# Designing a nanobody against a VapC45 PIN-like domain

The target is a bacterial VapC45 PIN-like domain-containing protein.

Target sequence: MKKLLFDENISQRLVEFVNRESRLVEMAHIRQRGWSGLPDNQWIPKATQQGFVIVTGDRNETTRGYTTADLKAMGARVILLGQFWDHLGRWERAKWLVNHIEAIVNLANGMPNGTVYLVNKRGKHRAL

Starting nanobody, numbered sequentially: EVQLVESGGGLVQAGGSLRLSCVASGITISNSIMAWYRQPPGNERDWVATIVLGFLNYADSVKGRFTVSRDNAKNTLYLQMNSLEPEDTATYYCWDSKGSIWGQGTLVTVSS

Predicted starting complex, target first:
Amino acid sequence: MKKLLFDENISQRLVEFVNRESRLVEMAHIRQRGWSGLPDNQWIPKATQQGFVIVTGDRNETTRGYTTADLKAMGARVILLGQFWDHLGRWERAKWLVNHIEAIVNLANGMPNGTVYLVNKRGKHRAL
Amino acid sequence: EVQLVESGGGLVQAGGSLRLSCVASGITISNSIMAWYRQPPGNERDWVATIVLGFLNYADSVKGRFTVSRDNAKNTLYLQMNSLEPEDTATYYCWDSKGSIWGQGTLVTVSS
């Protein structure tokens, strides 16, 4: 059974609410883990080693210095929320996550190591 | 120019062991993401194992049987493969993030 780790661009309080109320899988946040200050080449392999699937809205790989190929090579499992996420306000993000969390969990449970999926506003995915 | 050269492949009986090497030139591998991939005959290339900083990660199918390691002084990545199974038959490639390149591969054949 896969567990989810949410990055800083997804609200910690929202993640805690969804984790508590949905009871689907373990859902953690990078701040809750104390990892928010770590570089990507530390926390991503660490999360991978602990069996997490990473959920994030941060698609700007060049800003972080790591490409999709780098994430795959780390053996990571990553679900990227598409550009729609940037255009949603706080309430719309909460509604979207609640409405799609079951689909995200089902996607995560099927992910091989070294996989990066992009998820659109309708909850459909494609491999990168 | 950056090059990765894999070696150590061969024919081995099921239950046997092999050690693969990947010698890098034109880059220093100590701070890069280094990974092993394999391509079974007629199939796509699959991720096998990674070393990045002090973290080691393995595909579920090889966990407990394979060990990745790095010798920074020799600029070489290793894959120790134990308890080999026929399903491990593949061409094994190393990958390096700094060069974003593949090696030529080394063939491992595991007979039953």
């Amino acid at each position: 059974m896969k567990k989810l780790l949410f990055d800083e661009n997804i609200s910690q309080r929202l993640v805690e609410f969804v984790n508590r109320e949905s009871r689907l899988v373990e859902m953690a946040h990078i701040r809750q883990r104390g990892w928010s200050g770590l570089p990507d080449n530390q926390w991503i392999p660490k999360a991978t080693q602990q069996g997490f699937v990473i959920v994030t809205g941060d698609r700007n790989e060049t800003t972080r210095g790591y490409t999709t190929a780098d994430l795959k090579a780390m053996g990571a499992r990553v679900i990227l929320l598409g550009q729609f996420w940037d255009h949603l306000g706080r309430w719309e993000r909460a509604k979207w996550l609640v409405n799609h969390i079951e689909a995200i969990v089902n996607l995560a449970n099927g992910m091989p190591n070294g996989t990066v999926y992009l998820v659109n506003k309708r909850g459909k995915h494609r491999a990168l | 120019e950056v090059q990765l050269v894999e070696s150590g492949g061969g024919l081995v009986q099921a239950g046997g062991s092999l050690r693969l090497s990947c010698v890098a030139s034109g880059i220093t591998i100590s701070n890069s993401i280094m990974a092993w991939y394999r391509q079974p005959p007629g199939n796509e290339r699959d991720w096998v194992a990674t070393i990045v900083l002090g973290f080691l990660n393995y595909a579920d199918s090889v966990k407990g049987r394979f060990t990745v390691s790095r010798d920074n002084a020799k600029n070489t990545l290793y894959l120790q493969m134990n308890s080999l199974e026929p399903e491990d038959t593949a061409t094994y490639y190393c990958w390096d993030s700094k060069g974003s390149i593949w090696g030529q591969g080394t063939l491992v054949t595991v007979s039953s």

Every structure and outcome here is a computed prediction about the interface, not a laboratory measurement.

## CDR1 and the edge of CDR2

Q: Binder A35, in CDR1, rests against target A73. What does A35→L do?

A: It is predicted to impair binding severely. No reliable pose emerges, perhaps because leucine needs more room than the target helix leaves. The starting design remains the current lead.

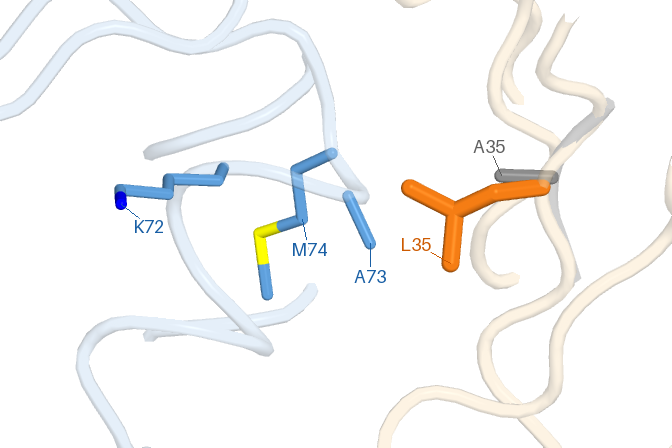
A35→L laid onto the earlier pose near target K72, A73 and M74, with the old side chain gray, the new one orange and target residues blue. Only one of the repeated predictions is pictured each time, with dashes for its possible hydrogen bonds; the text goes by what most predictions agree on, which may be fewer bonds.

Q: Binder A59, in CDR2, grazes target N113. How does A59→L fare?

A: Predicted binding improves, making this design the current lead. L59 has no persistent target contact, so the contacts do not explain the gain.

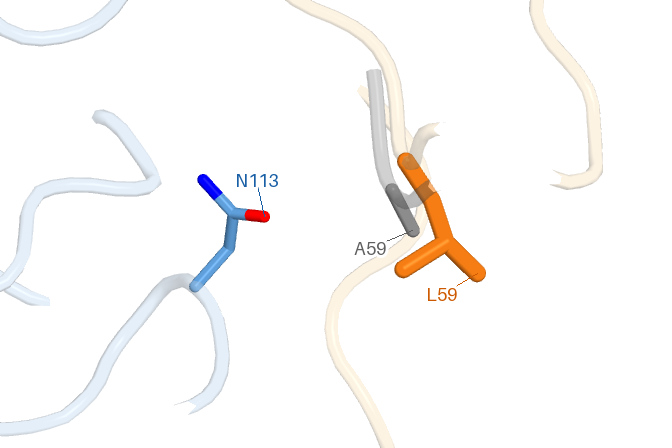
A59→L beside target N113.

Q: Binder M34 has no consistent contact with the target. Does M34→N matter?

A: Predicted binding is essentially unchanged. N34 finds no regular partner either, and the substitution is not kept.

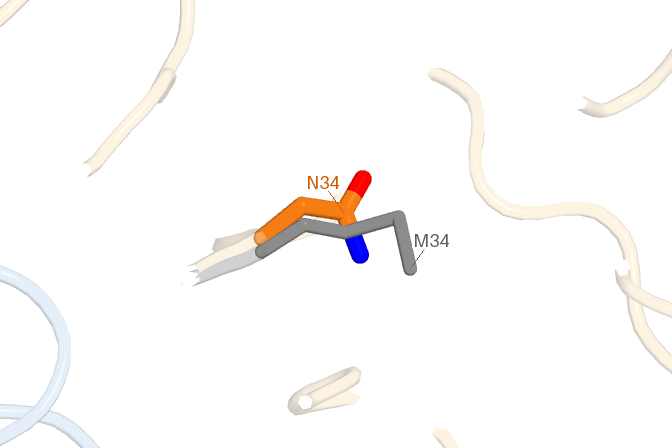
M34→N, with no target residue near enough to draw.

Q: What if binder A35, against target A73, undergoes A35→P?

A: Modelled binding stays about level, and the current lead stands. P35 still meets target A73 while contacts shift elsewhere, suggesting that its compact ring fits where leucine does not.

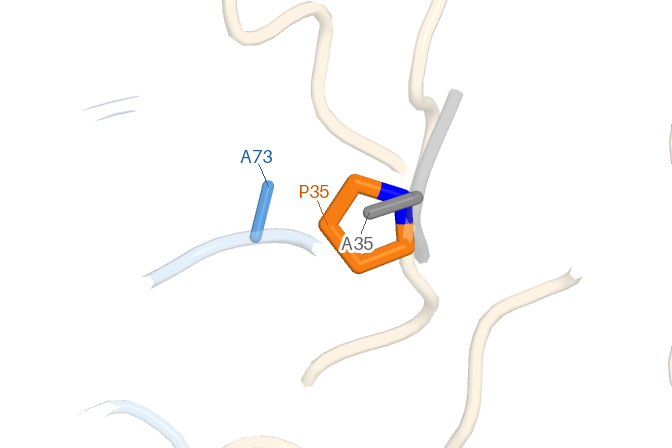
A35→P beside target A73.

## Around the target's A69–M74 helix

Q: Binder L59 lacks a regular target partner, and S97, in CDR3, brushes target D70. What follows from L59→A with S97→T?

A: The pair is predicted to impair binding sharply and is dropped. The pose becomes uncertain. Undoing the earlier gain at position 59 may contribute, as may threonine's extra methyl near the helix.

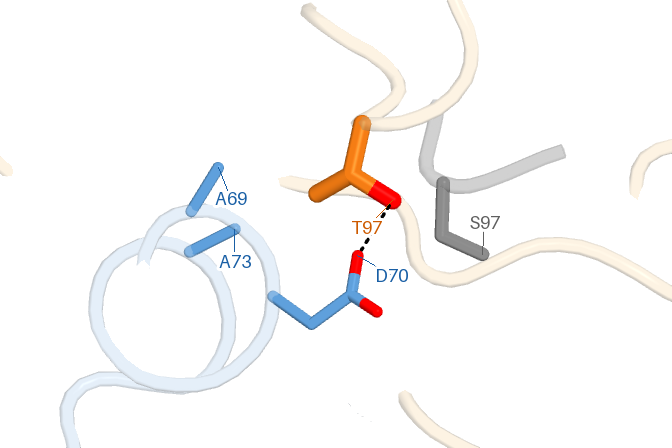
S97→T near target A69, D70 and A73.

Q: Binder T50 touches target A73 and M74 and hydrogen-bonds to the A73 backbone, while binder L53 touches target N41. What do T50→L and L53→R do?

A: Predicted binding is greatly impaired, with no dependable pose, so neither is kept. Leucine lacks threonine's hydroxyl and arginine adds a long, charged chain, so either could be responsible.

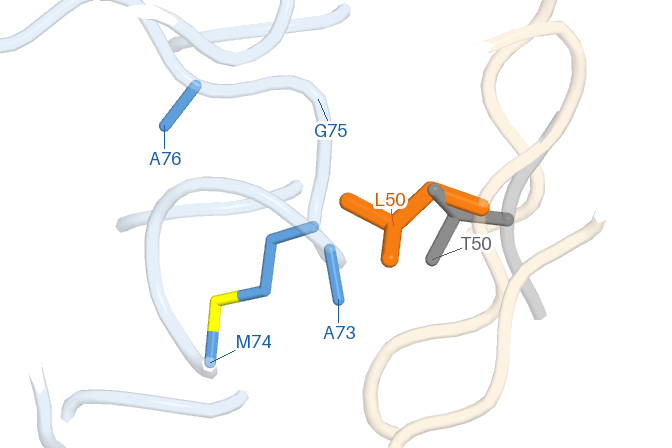
T50→L laid onto the earlier pose near target A73, M74 and G75.

Q: Binder A35 contacts target A73, whereas binder M34 and G54 have no lasting contacts. How do M34→V, A35→P and G54→E fare together?

A: They are predicted to improve binding, and all three enter the current lead. P35 keeps the contact with target A73. Binder V52 gains target N41, and binder S97 now touches target A69 and hydrogen-bonds to D70. Proline alone was neutral, so the gain probably involves one or both of its companions.

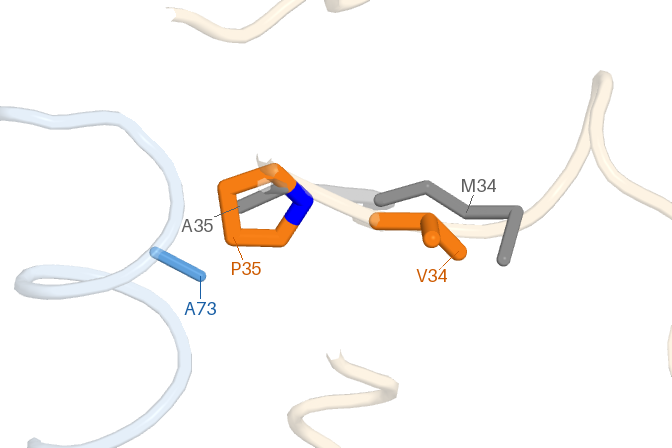
A35→P and M34→V, with target A73.

## The central contacts of CDR2 and CDR3

Q: Binder V52 lies against target N41 and P45. What does V52→K do?

A: It is predicted to impair binding heavily and is discarded. K52 holds no stable contact, and neighboring L53 loses target N41 and Q42. A long, charged side chain probably suits this spot less than a compact, nonpolar one.

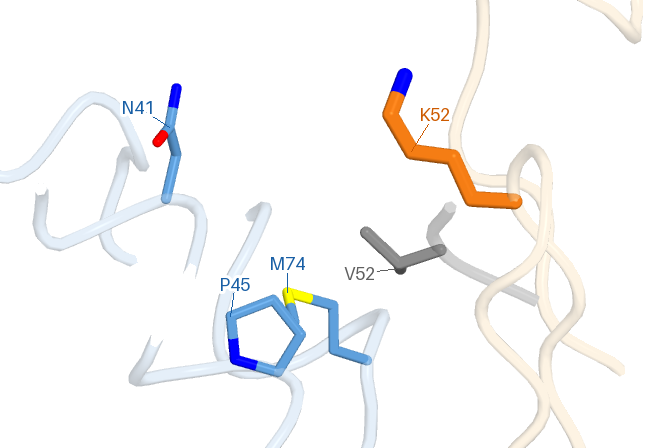
V52→K near target N41, P45 and M74.

Q: Binder F55 covers target Q42, P45 and K46; binder L59 skims target N113; binder S97 touches target A69 and hydrogen-bonds to D70. What comes of F55→L, L59→F and S97→L?

A: Modelled binding suffers greatly, no convincing pose remains, and none is kept. Losing the aromatic ring at 55 or the hydroxyl at 97 could matter, but the effects cannot be separated.

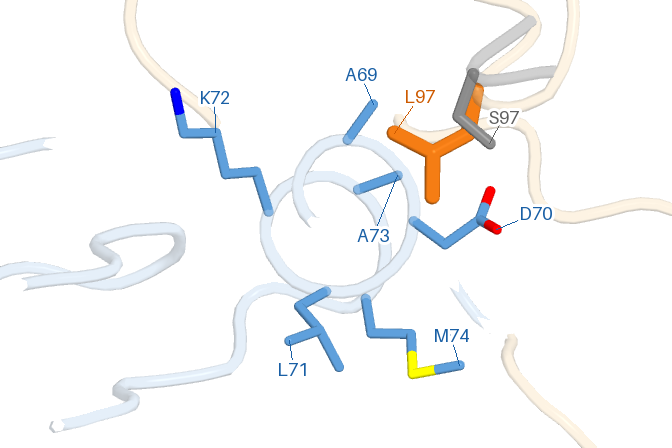
S97→L laid onto the earlier pose near target A69, D70 and A73.

Q: What does S97→M alone do, replacing the serine that touches target A69 and bonds to D70?

A: This substitution is predicted to impair binding severely, so S97 stays. The pose is unreliable. Methionine cannot reproduce the hydroxyl's hydrogen bonding and may crowd the helix.

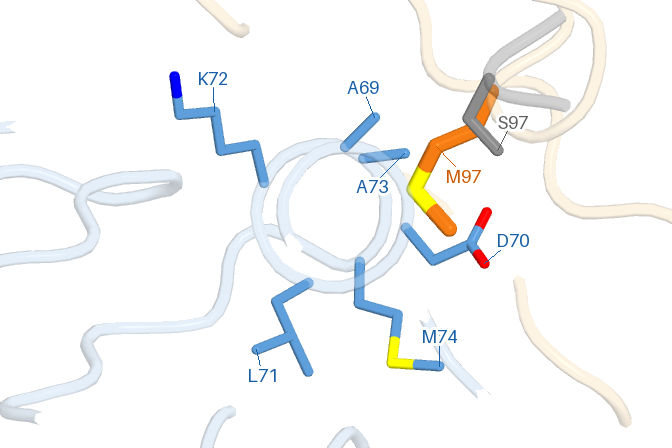
S97→M laid onto the earlier pose near target A69, D70 and A73.

## Along the target's N41–Q49 stretch

Q: Binder L53 touches target N41 and Q42. Binder N57 touches target T48 and Q49 and hydrogen-bonds to the backbone of P45 and Q49. What do L53→S and N57→V do?

A: Together they are predicted to improve binding, and both join the current lead. Binder S53 and E54 now hydrogen-bond to target Q42, while V57 fits against target P45, T48 and Q49 without the old bonds. Polar partners for glutamine's amide, nonpolar packing on proline, or both may explain the gain.

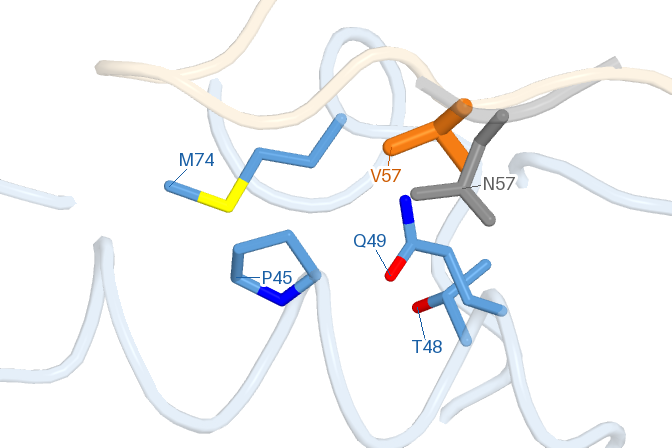
N57→V near target P45, T48 and Q49.

Q: Binder V52 contacts target N41, P45 and M74, and binder F55 contacts target Q42, P45 and K46. How does V52→S with F55→Y fare?

A: Predicted binding falls steeply, and the pair is dropped. S52 has no persistent contact, Y55 retains only target P45, and binder S53 loses its bond to target Q42. Both substitutions add hydroxyls, which may be unwelcome around the nonpolar proline ring.

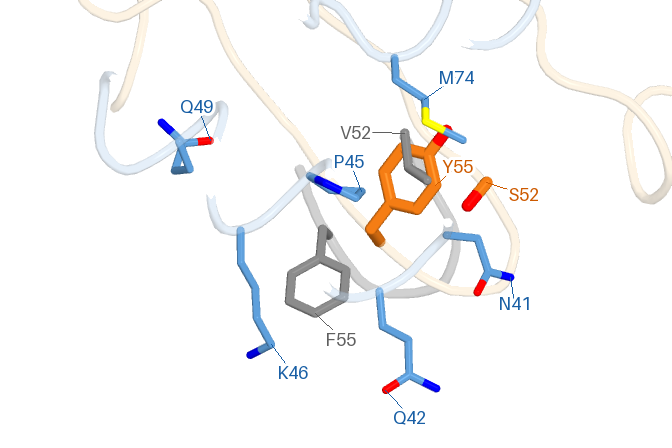
F55→Y and V52→S near target Q42, P45 and M74.

Q: Binder I33 touches target Y66, A73 and M74, while binder V52 and F55 both meet target P45. What happens with I33→L, V52→G and F55→Y?

A: The combination is predicted to impair binding greatly and is not kept. No trustworthy pose results. Glycine removes valine's packing surface and may loosen the loop, though the other substitutions could contribute.

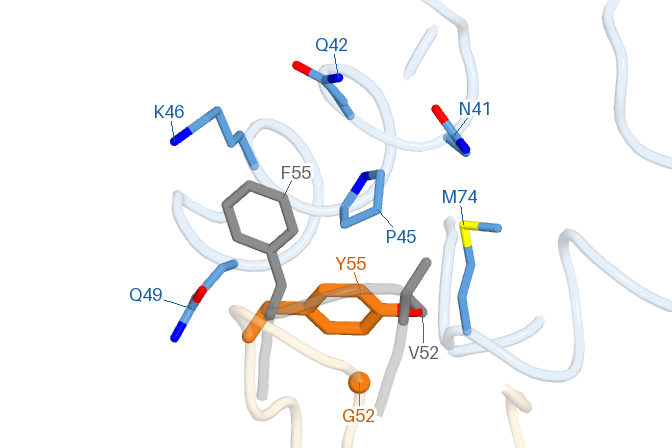
F55→Y and V52→G near target Q42, P45 and M74.

Q: Binder V52 and F55 share target P45, and binder K98 forms a salt bridge with target D70. What do V52→F, F55→M and K98→H do?

A: Modelled binding is much weaker, so the current lead stands. F52 trades target P45 for Y66, M55 keeps only target P45, and H98 hardly reaches target D70. Both hydrogen bonds to target Q42 vanish. Altered packing and the replacement of lysine by mostly uncharged histidine are both plausible causes.

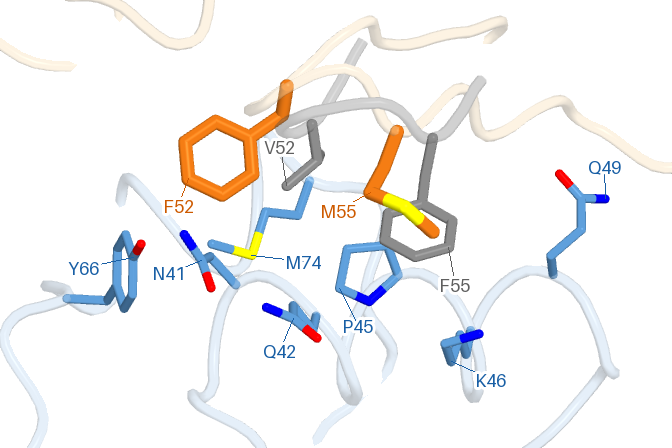
F55→M and V52→F near target Q42, P45, Y66 and M74.

## The target's loops and M74

Q: Binder L59 only grazes target N113. Does L59→I matter?

A: Predicted binding is about the same, and L59 stays. I59 settles against target N113 and binder W47 bonds to the target K72 backbone, but binder V57 loses target Q49. These similar side chains appear interchangeable here.

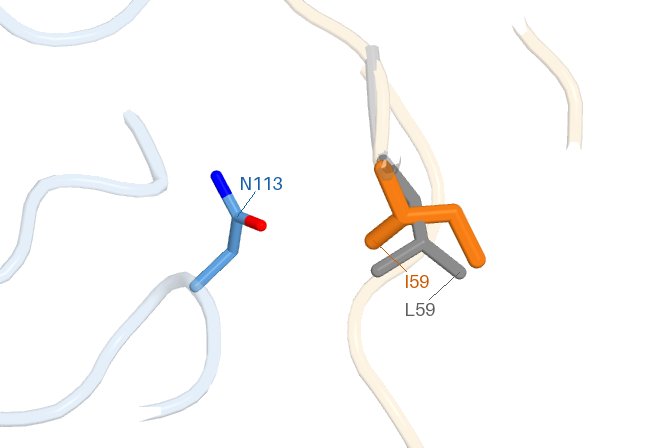
L59→I beside target N113.

Q: Binder V57 sits against target P45, T48 and Q49. What does V57→W do?

A: It is predicted to impair binding sharply and is discarded. W57 keeps those contacts, adds target M74, and hydrogen-bonds to the backbone of M74 and G75. However, binder I33 loses target A73, binder W47 loses its bond to that residue, and binder V52 loses target N41. The large ring probably gains its contacts by displacing others.

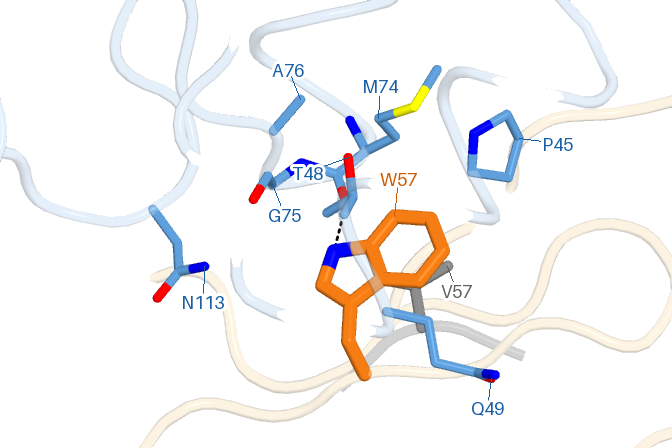
V57→W near target P45, T48, Q49, M74 and G75.

Q: Binder I33 touches target Y66, A73 and M74, and the backbone of binder L56 bonds to target Q49. How do I33→F and L56→A fare?

A: Predicted binding is greatly impaired, and neither is kept. F33 exchanges target A73 for D70, A56 preserves the backbone bond, and binder S53 and E54 lose their bonds to target Q42. The larger ring may shift the binder, or alanine may support CDR2 less well.

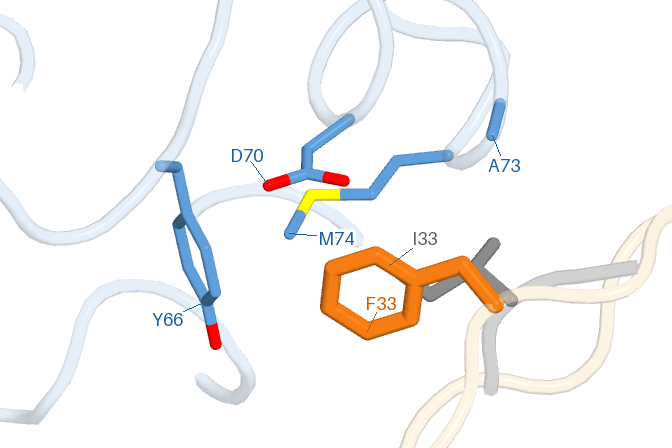
I33→F near target Y66, D70, A73 and M74.

## The whole interface

The best design carries M34→V, A35→P, L53→S, G54→E, N57→V and A59→L, and is predicted to bind far better than the start.

Its sequence: EVQLVESGGGLVQAGGSLRLSCVASGITISNSIVPWYRQPPGNERDWVATIVSEFLVYLDSVKGRFTVSRDNAKNTLYLQMNSLEPEDTATYYCWDSKGSIWGQGTLVTVSS

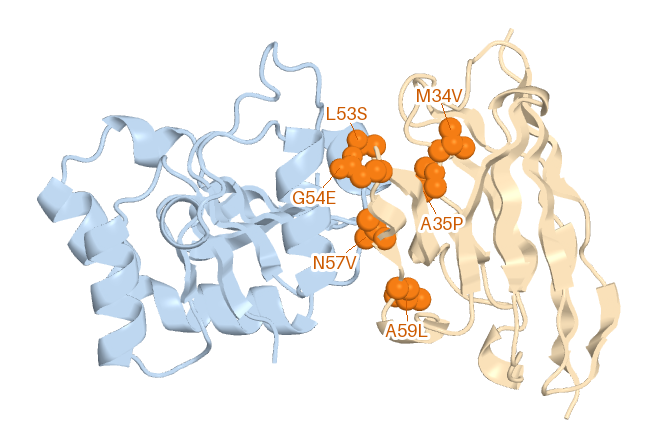
The final complex, with the target pale blue, the binder pale orange and side chains that differ from the start as orange spheres.

Around target P45, the predictions favor nonpolar binder side chains: compact valines at 52 and 57, and phenylalanine at 55, although F55 is only ever varied in combination. Polar binder residues at 53 and 54 offer hydrogen bonds to target Q42.

Along the target's A69–M74 helix, they favor keeping binder I33, W47, T50 and W95 for packing, with a small alanine or proline at 35. Binder S97 and K98 supply a hydroxyl and a positive charge for target D70. At binder position 59, leucine or isoleucine is favored for reasons the contacts leave unclear.

The predictions argue against bulk at binder positions 35, 57 and 97, and against lysine at 52. Extra contacts from one large side chain need not repay what it disturbs elsewhere.